# Nanobody variants against the polycystin-1 PLAT domain

The target was the PLAT domain of human polycystin-1. The modelled site consisted mainly of two loops and a neighbouring strand. All structures and binding outcomes here were computed, not measured.

Target sequence: FKYEILVKTGWGRGSGTTAHVGIMLYGVDSRSGHRHLDGDRAFHRNSLDIFRIATPHSLGSVWKIRVWHDNKGLSPAWFLQHVIVRDLQTARSAFFLVNDWLSVETEANGGLVEKE

Starting nanobody, the first baseline: EVQLVESGGGLVQPGGSLRLSCAASGFTIQKSGLSWVRQAPGKGLEWIGRITKSGIRYYNPSLESLVTISRDNSKNTLYLQMNSLRAEDTATYYCARRSGPGGPGGGGYKYDVWGQGTTVTVSS

Backbone model:
Amino acid sequence: FKYEILVKTGWGRGSGTTAHVGIMLYGVDSRSGHRHLDGDRAFHRNSLDIFRIATPHSLGSVWKIRVWHDNKGLSPAWFLQHVIVRDLQTARSAFFLVNDWLSVETEANGGLVEKE
Amino acid sequence: EVQLVESGGGLVQPGGSLRLSCAASGFTIQKSGLSWVRQAPGKGLEWIGRITKSGIRYYNPSLESLVTISRDNSKNTLYLQMNSLRAEDTATYYCARRSGPGGPGGGGYKYDVWGQGTTVTVSS
């Protein structure tokens, strides 16, 4: 089963991250498990990054995501605007507004957010 | 005056070890995020690692097996232990203080205090 994950980084200066980003998708039928979102020059200021993952079983309707980063590189803090999850089997999409900094030292979230 | 001063650099043979020091004055290192960064001659900056206020260490994956970051809060000093040094580790090594993830105006790349650097040369 295939899912497309669209990740929008904020437009302000320094919104991008040098850190490695991970995600977990929560469906009504199953979870994706931990997935790394690896991309050349991904997650720079104002970027829209598109990833595809495969799961052994359908997730069903995706109702929650968990997103984090590993706090690595010169500029690890990240302003995440939103995430869109597309189920490529059903053509349904789920939209998750974040609009927040993921920062280990300066934000209550500690570099990890969950959104429903 | 806020300062960071690196020391402990020098000439070392391949396979050798070296410990660098970064002495801070004018602020308490335990209350700041601190990074080690290096620059080989004619190259860009390379992040080595950081220690958080709470003492959690993060490392560049390509260097993780070779380096260890520590600090001594009573001496207000940050350390970088380097082992199994190679010629490509020849660089000027800096410590730097982070001001915050975004600062005013949203920037994510904020090092407001830099040391002058200490030079490490790895040569046989």

Numbering ran sequentially along each chain rather than by an antibody scheme. Each design was built on and compared with the baseline, the best design so far.

## The three binding loops

The binder carrying Gly33→Ser in CDR1 and Gly106→Ser in CDR3 was predicted to bind as poorly as the baseline. Neither it nor the starting nanobody had a reliable placement on the target. Replacing glycine can stiffen a loop, but no benefit appeared, and the changes were dropped.

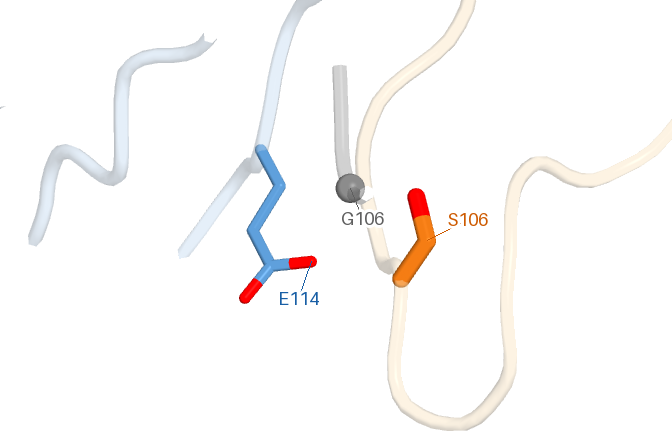
Gly106→Ser near target Glu114, with the old binder overlaid on the new pose, the old side chain gray, the new one orange and target residues blue. Dashes in these pictures mark polar contacts in a single prediction; the description keeps to bonds found in a majority of the models.

The variant with Arg50→Ser and Lys53→Tyr in CDR2 and Gly105→Gln in CDR3 looked neither better nor worse in the model. It removed two positive charges, still lacked a dependable pose, and was set aside.

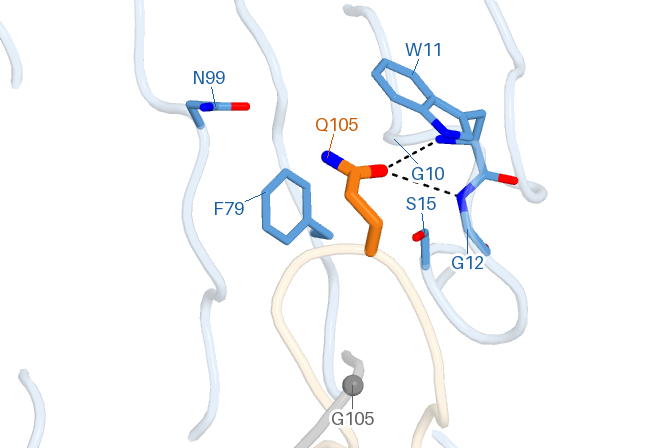
Gly105→Gln near target Trp11, Phe79 and Asn99, with the old binder overlaid on the new pose.

Taken together, Thr52→Arg in CDR2 and Tyr111→Trp in CDR3 left expected binding as poor as the baseline's. An added charge and a larger ring produced no convincing complex, and neither was kept.

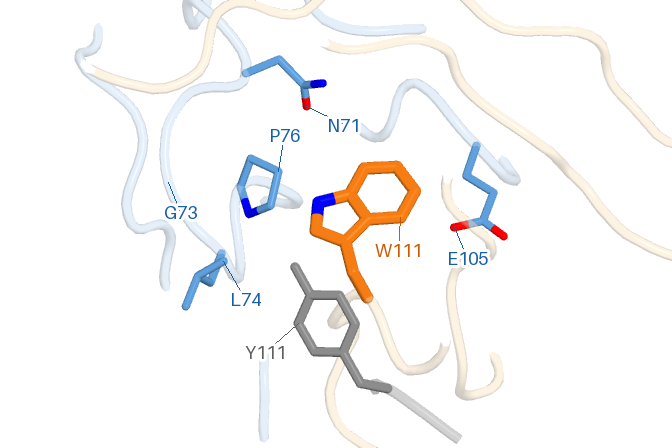
Tyr111→Trp with target Asn71, Leu74, Pro76 and Glu105.

Model output for Lys53→Arg, with Pro101→Arg and Tyr109→Ala in CDR3, was unaltered, poor binding. The placement remained too uncertain to interpret, and the baseline stood.

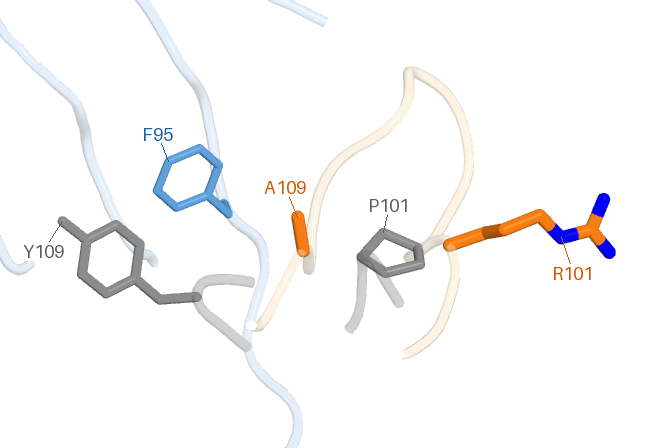
Tyr109→Ala and Pro101→Arg near target Phe95, with the old binder overlaid on the new pose.

Tyr58→Met in CDR2 and Gly105→Glu seemed not to matter for predicted binding. This design also had no trustworthy contacts and was dropped.

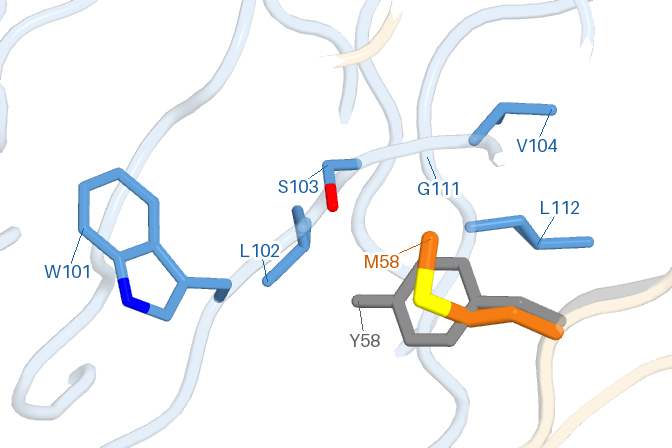
Tyr58→Met near target Trp101, Ser103 and Val104, with the old binder overlaid on the new pose.

## CDR3 and the neighbouring CDR2

The Arg98→Met variant, changed at the base of CDR3, was a better predicted binder than the baseline. A credible pose appeared, with Met98 resting against target Pro76 and Glu105. A flexible, uncharged side chain may have been easier to seat beside the proline in this sequence background. This became the baseline.

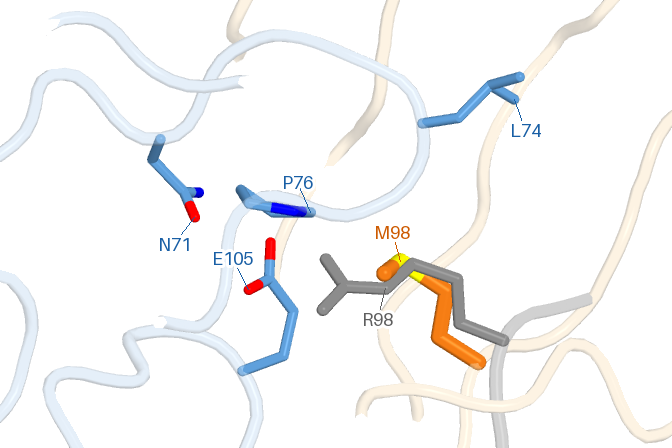
Arg98→Met with target Asn71, Leu74, Pro76 and Glu105.

The binder carrying Tyr58→Thr, Gly108→Ser and Tyr109→Val probably underperformed the baseline in modelled binding. Tyr109 had hydrogen-bonded to target Ser103 and Glu105, whereas Val109 only grazed the surface. Ser108 lay against target Gly14 and Trp101 but lost glycine's backbone bond to target Arg13. Thr58 hydrogen-bonded to target Asn71.

The pose shifted, costing binder Arg50 its salt bridge to target Glu105 and binder Val37 its contact with target Leu74. New contacts around CDR2 apparently did not compensate, and the changes were dropped.

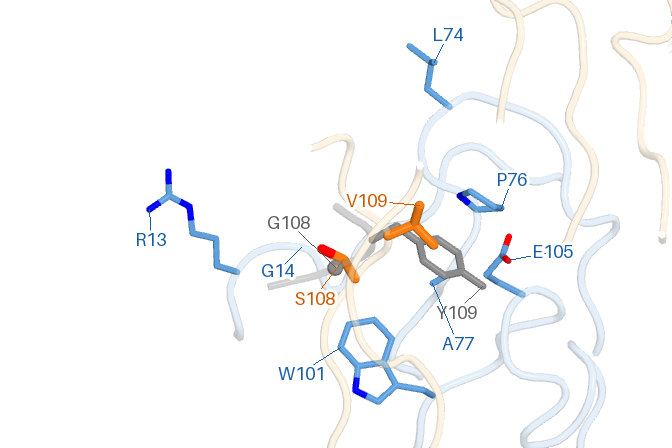
Tyr109→Val and Gly108→Ser with target Arg13, Pro76, Trp101 and Glu105.

The Tyr58→Ile variant looked like a worse binder in the model. Tyr58 had lain against target Asp70 and Asn71, and with isoleucine the binder could no longer be placed reliably. A flat ring may suit this polar loop better than a branched aliphatic group. Tyr58 stayed.

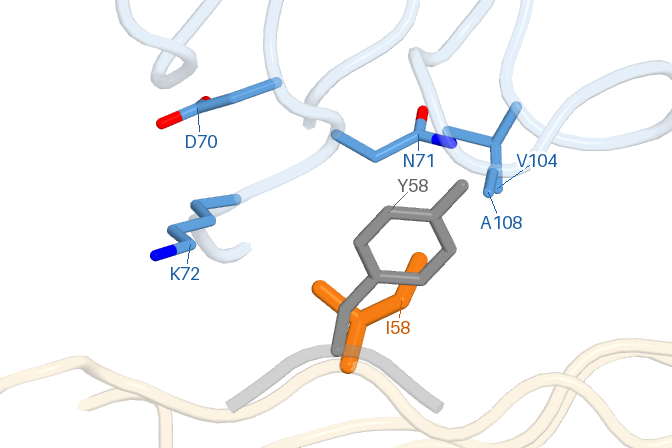
Tyr58→Ile with target Asp70, Asn71, Lys72 and Val104.

Taken together, Thr52→Val and Tyr109→Leu were expected to tighten binding. Val52, like threonine, only brushed target Val104 and Glu105, adding a faint touch on target Asn71. Leu109 lost tyrosine's hydrogen bonds and held no lasting contact, while binder Arg50 lost its packing against target Glu105. The contacts did not explain the gain. Both changes entered the baseline.

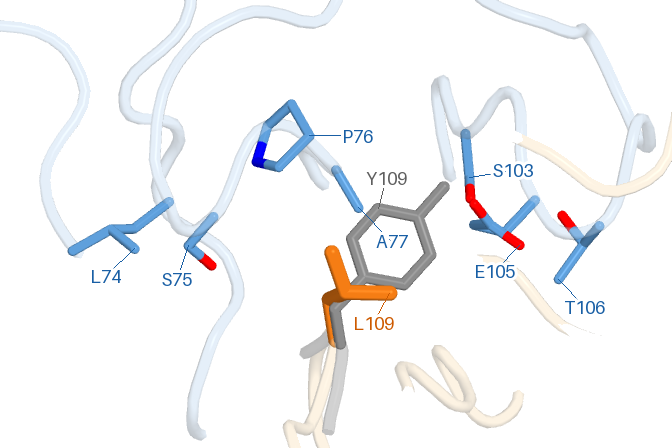
Tyr109→Leu with target Pro76, Ala77, Ser103 and Glu105.

## Along CDR3 and across to CDR1

Model output for Pro104→Lys and Tyr111→Ile was impaired binding. Pro104 had rested on target Phe79, while Tyr111 had packed against target Leu74 and hydrogen-bonded to its backbone. Neither replacement kept a stable contact. Either loss could have been responsible, and both changes were dropped.

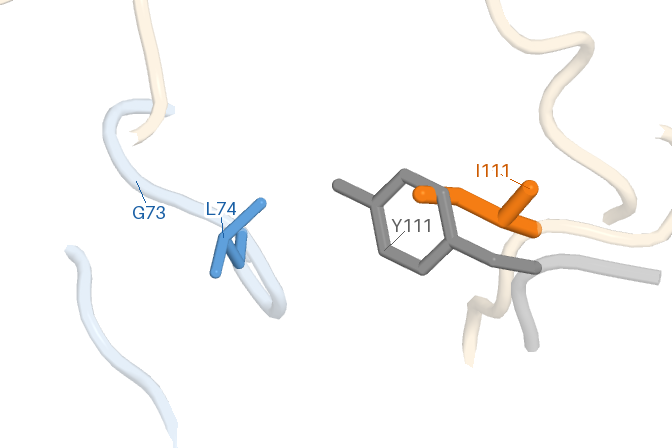
Tyr111→Ile with target Gly73 and Leu74.

Pro101→Gly with Leu109→Tyr seemed to make little difference to predicted binding. Glycine gave up proline's contacts with target Ala77, Trp101, Ser103 and Thr106. In a shifted pose, Tyr109 covered part of that patch and bonded to the backbone of target Glu105. Gain and loss may have cancelled, and the baseline stood.

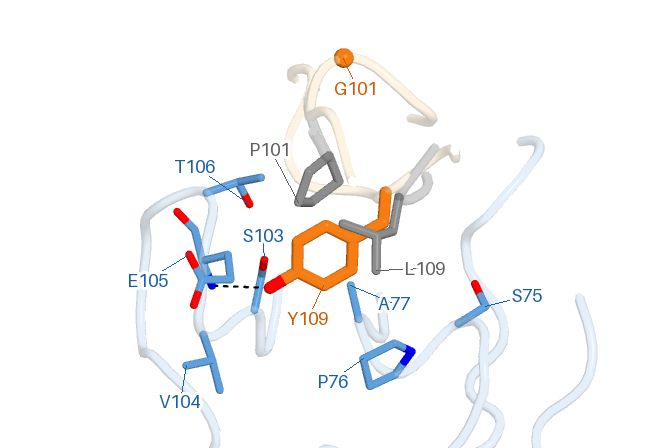
Leu109→Tyr and Pro101→Gly with target Pro76, Ala77, Glu105 and Thr106.

The Ser32→Tyr and Gly33→Ser variant looked about level with the baseline in modelled binding. Position 32 made no consistent contact with either side chain, and Ser33 merely skimmed target Glu105, as glycine had. Neither change was kept.

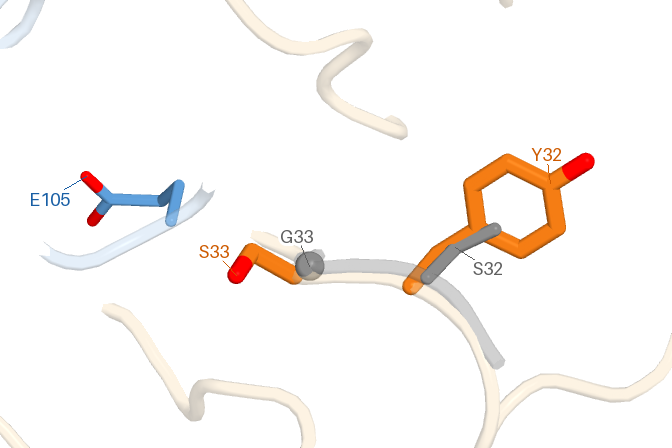
Gly33→Ser and Ser32→Tyr with target Glu105.

As a pair, Gly103→Leu and Tyr111→Leu were expected to weaken binding. Leu103 gained packing against target Trp101 and Ala108, plus a backbone hydrogen bond to the former, but Leu111 lost tyrosine's hold on target Leu74. Binder Val37 also left that leucine, and binder Arg50 lost its bond to the backbone of target Asn71.

The baseline stood. Both aliphatic replacements of Tyr111 had accompanied setbacks, suggesting that its ring and hydroxyl mattered, though neither was tested alone.

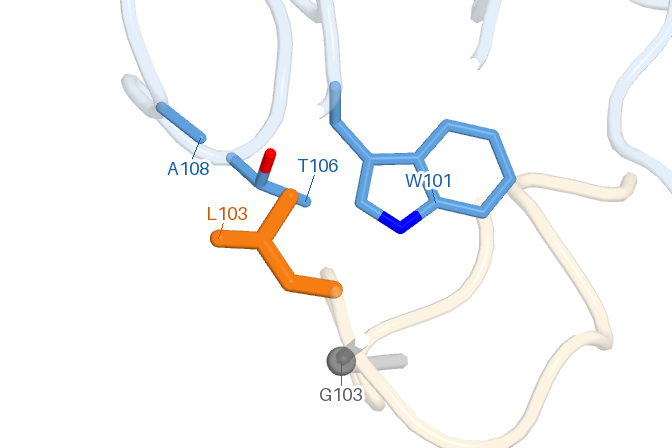
Gly103→Leu with target Trp101, Thr106 and Ala108.

## Around target Val104 and Glu105

Model output for Gly33→Ser, Met98→Arg and Leu109→Tyr was improved binding. Ser33 now hydrogen-bonded to target Glu105, and Arg98 formed a salt bridge to it where methionine had only packed. Unlike leucine, Tyr109 settled against target Ala77 and Trp101 and bonded to target Ser103 and Thr106. Binder Arg50 gained a bond to the backbone of target Leu74, while binder Pro101 lost some packing.

All three changes entered the baseline, with none separately creditable. The same three residues had been present in the first, poorly placed variant, so their value probably depended on context, perhaps on binder Val52 or Gly106.

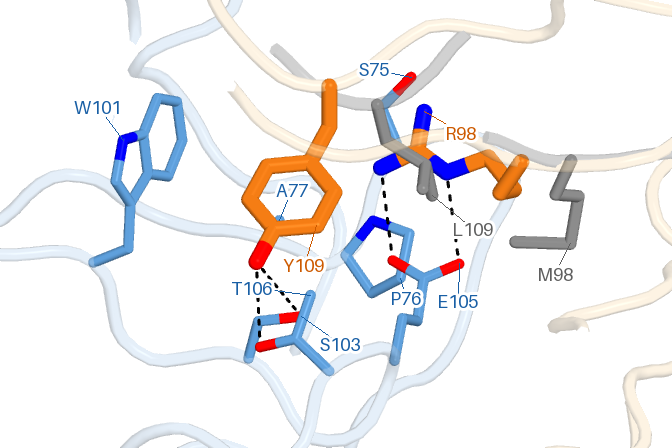
Leu109→Tyr and Met98→Arg with target Ala77, Trp101, Ser103, Glu105 and Thr106.

Val52→Ile with Ser54→Gly seemed to help predicted binding. Val52 had rested against target Glu105, and the longer Ile52 also reached target Val104, plausibly improving hydrophobic packing. Position 54 had no persistent contact before or after, although glycine might have eased the CDR2 turn. Both changes were kept.

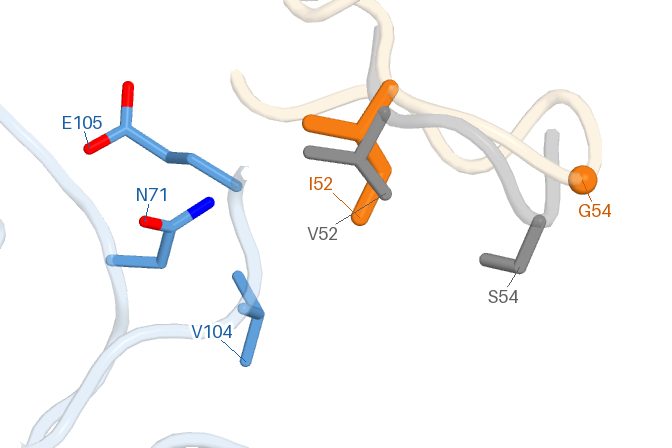
Val52→Ile and Ser54→Gly with target Asn71, Val104 and Glu105.

## The assembled interface

That design was the best overall, predicted to bind far better than the start, with moderate confidence in its interface. Its net changes were Gly33→Ser, Thr52→Ile and Ser54→Gly.

Final nanobody: EVQLVESGGGLVQPGGSLRLSCAASGFTIQKSSLSWVRQAPGKGLEWIGRIIKGGIRYYNPSLESLVTISRDNSKNTLYLQMNSLRAEDTATYYCARRSGPGGPGGGGYKYDVWGQGTTVTVSS

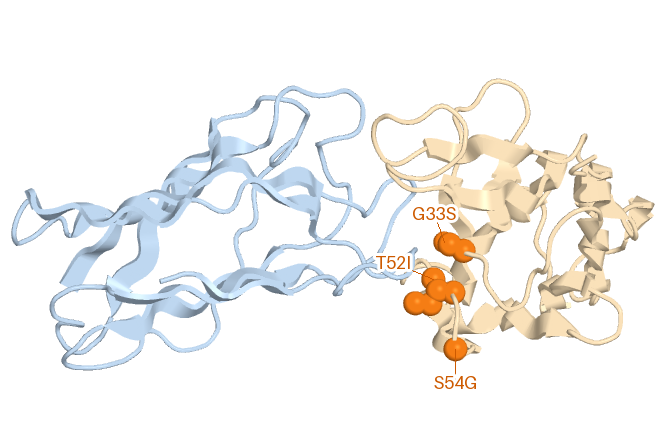
The whole final complex, with the target pale blue, the binder pale orange and side chains that differ from the start as orange spheres.

The predictions favored surrounding target Glu105 with a small hydrogen-bond donor at binder position 33 and arginines at 50 and 98, with a branched hydrophobic residue at 52 reaching target Val104. Binder Lys53 added a salt bridge to target Glu107. Target Leu74 was held by binder Val37, Trp47 and Tyr111, with binder Arg50 and Tyr111 bonding to its backbone.

They also favored tyrosine at binder position 58, against target Asn71 and Val104, and at 109, bonding to target Ser103 and Thr106, although leucine had served at 109 alongside Met98. The changes to avoid were isoleucine at 58 and, less certainly, aliphatic residues at 111.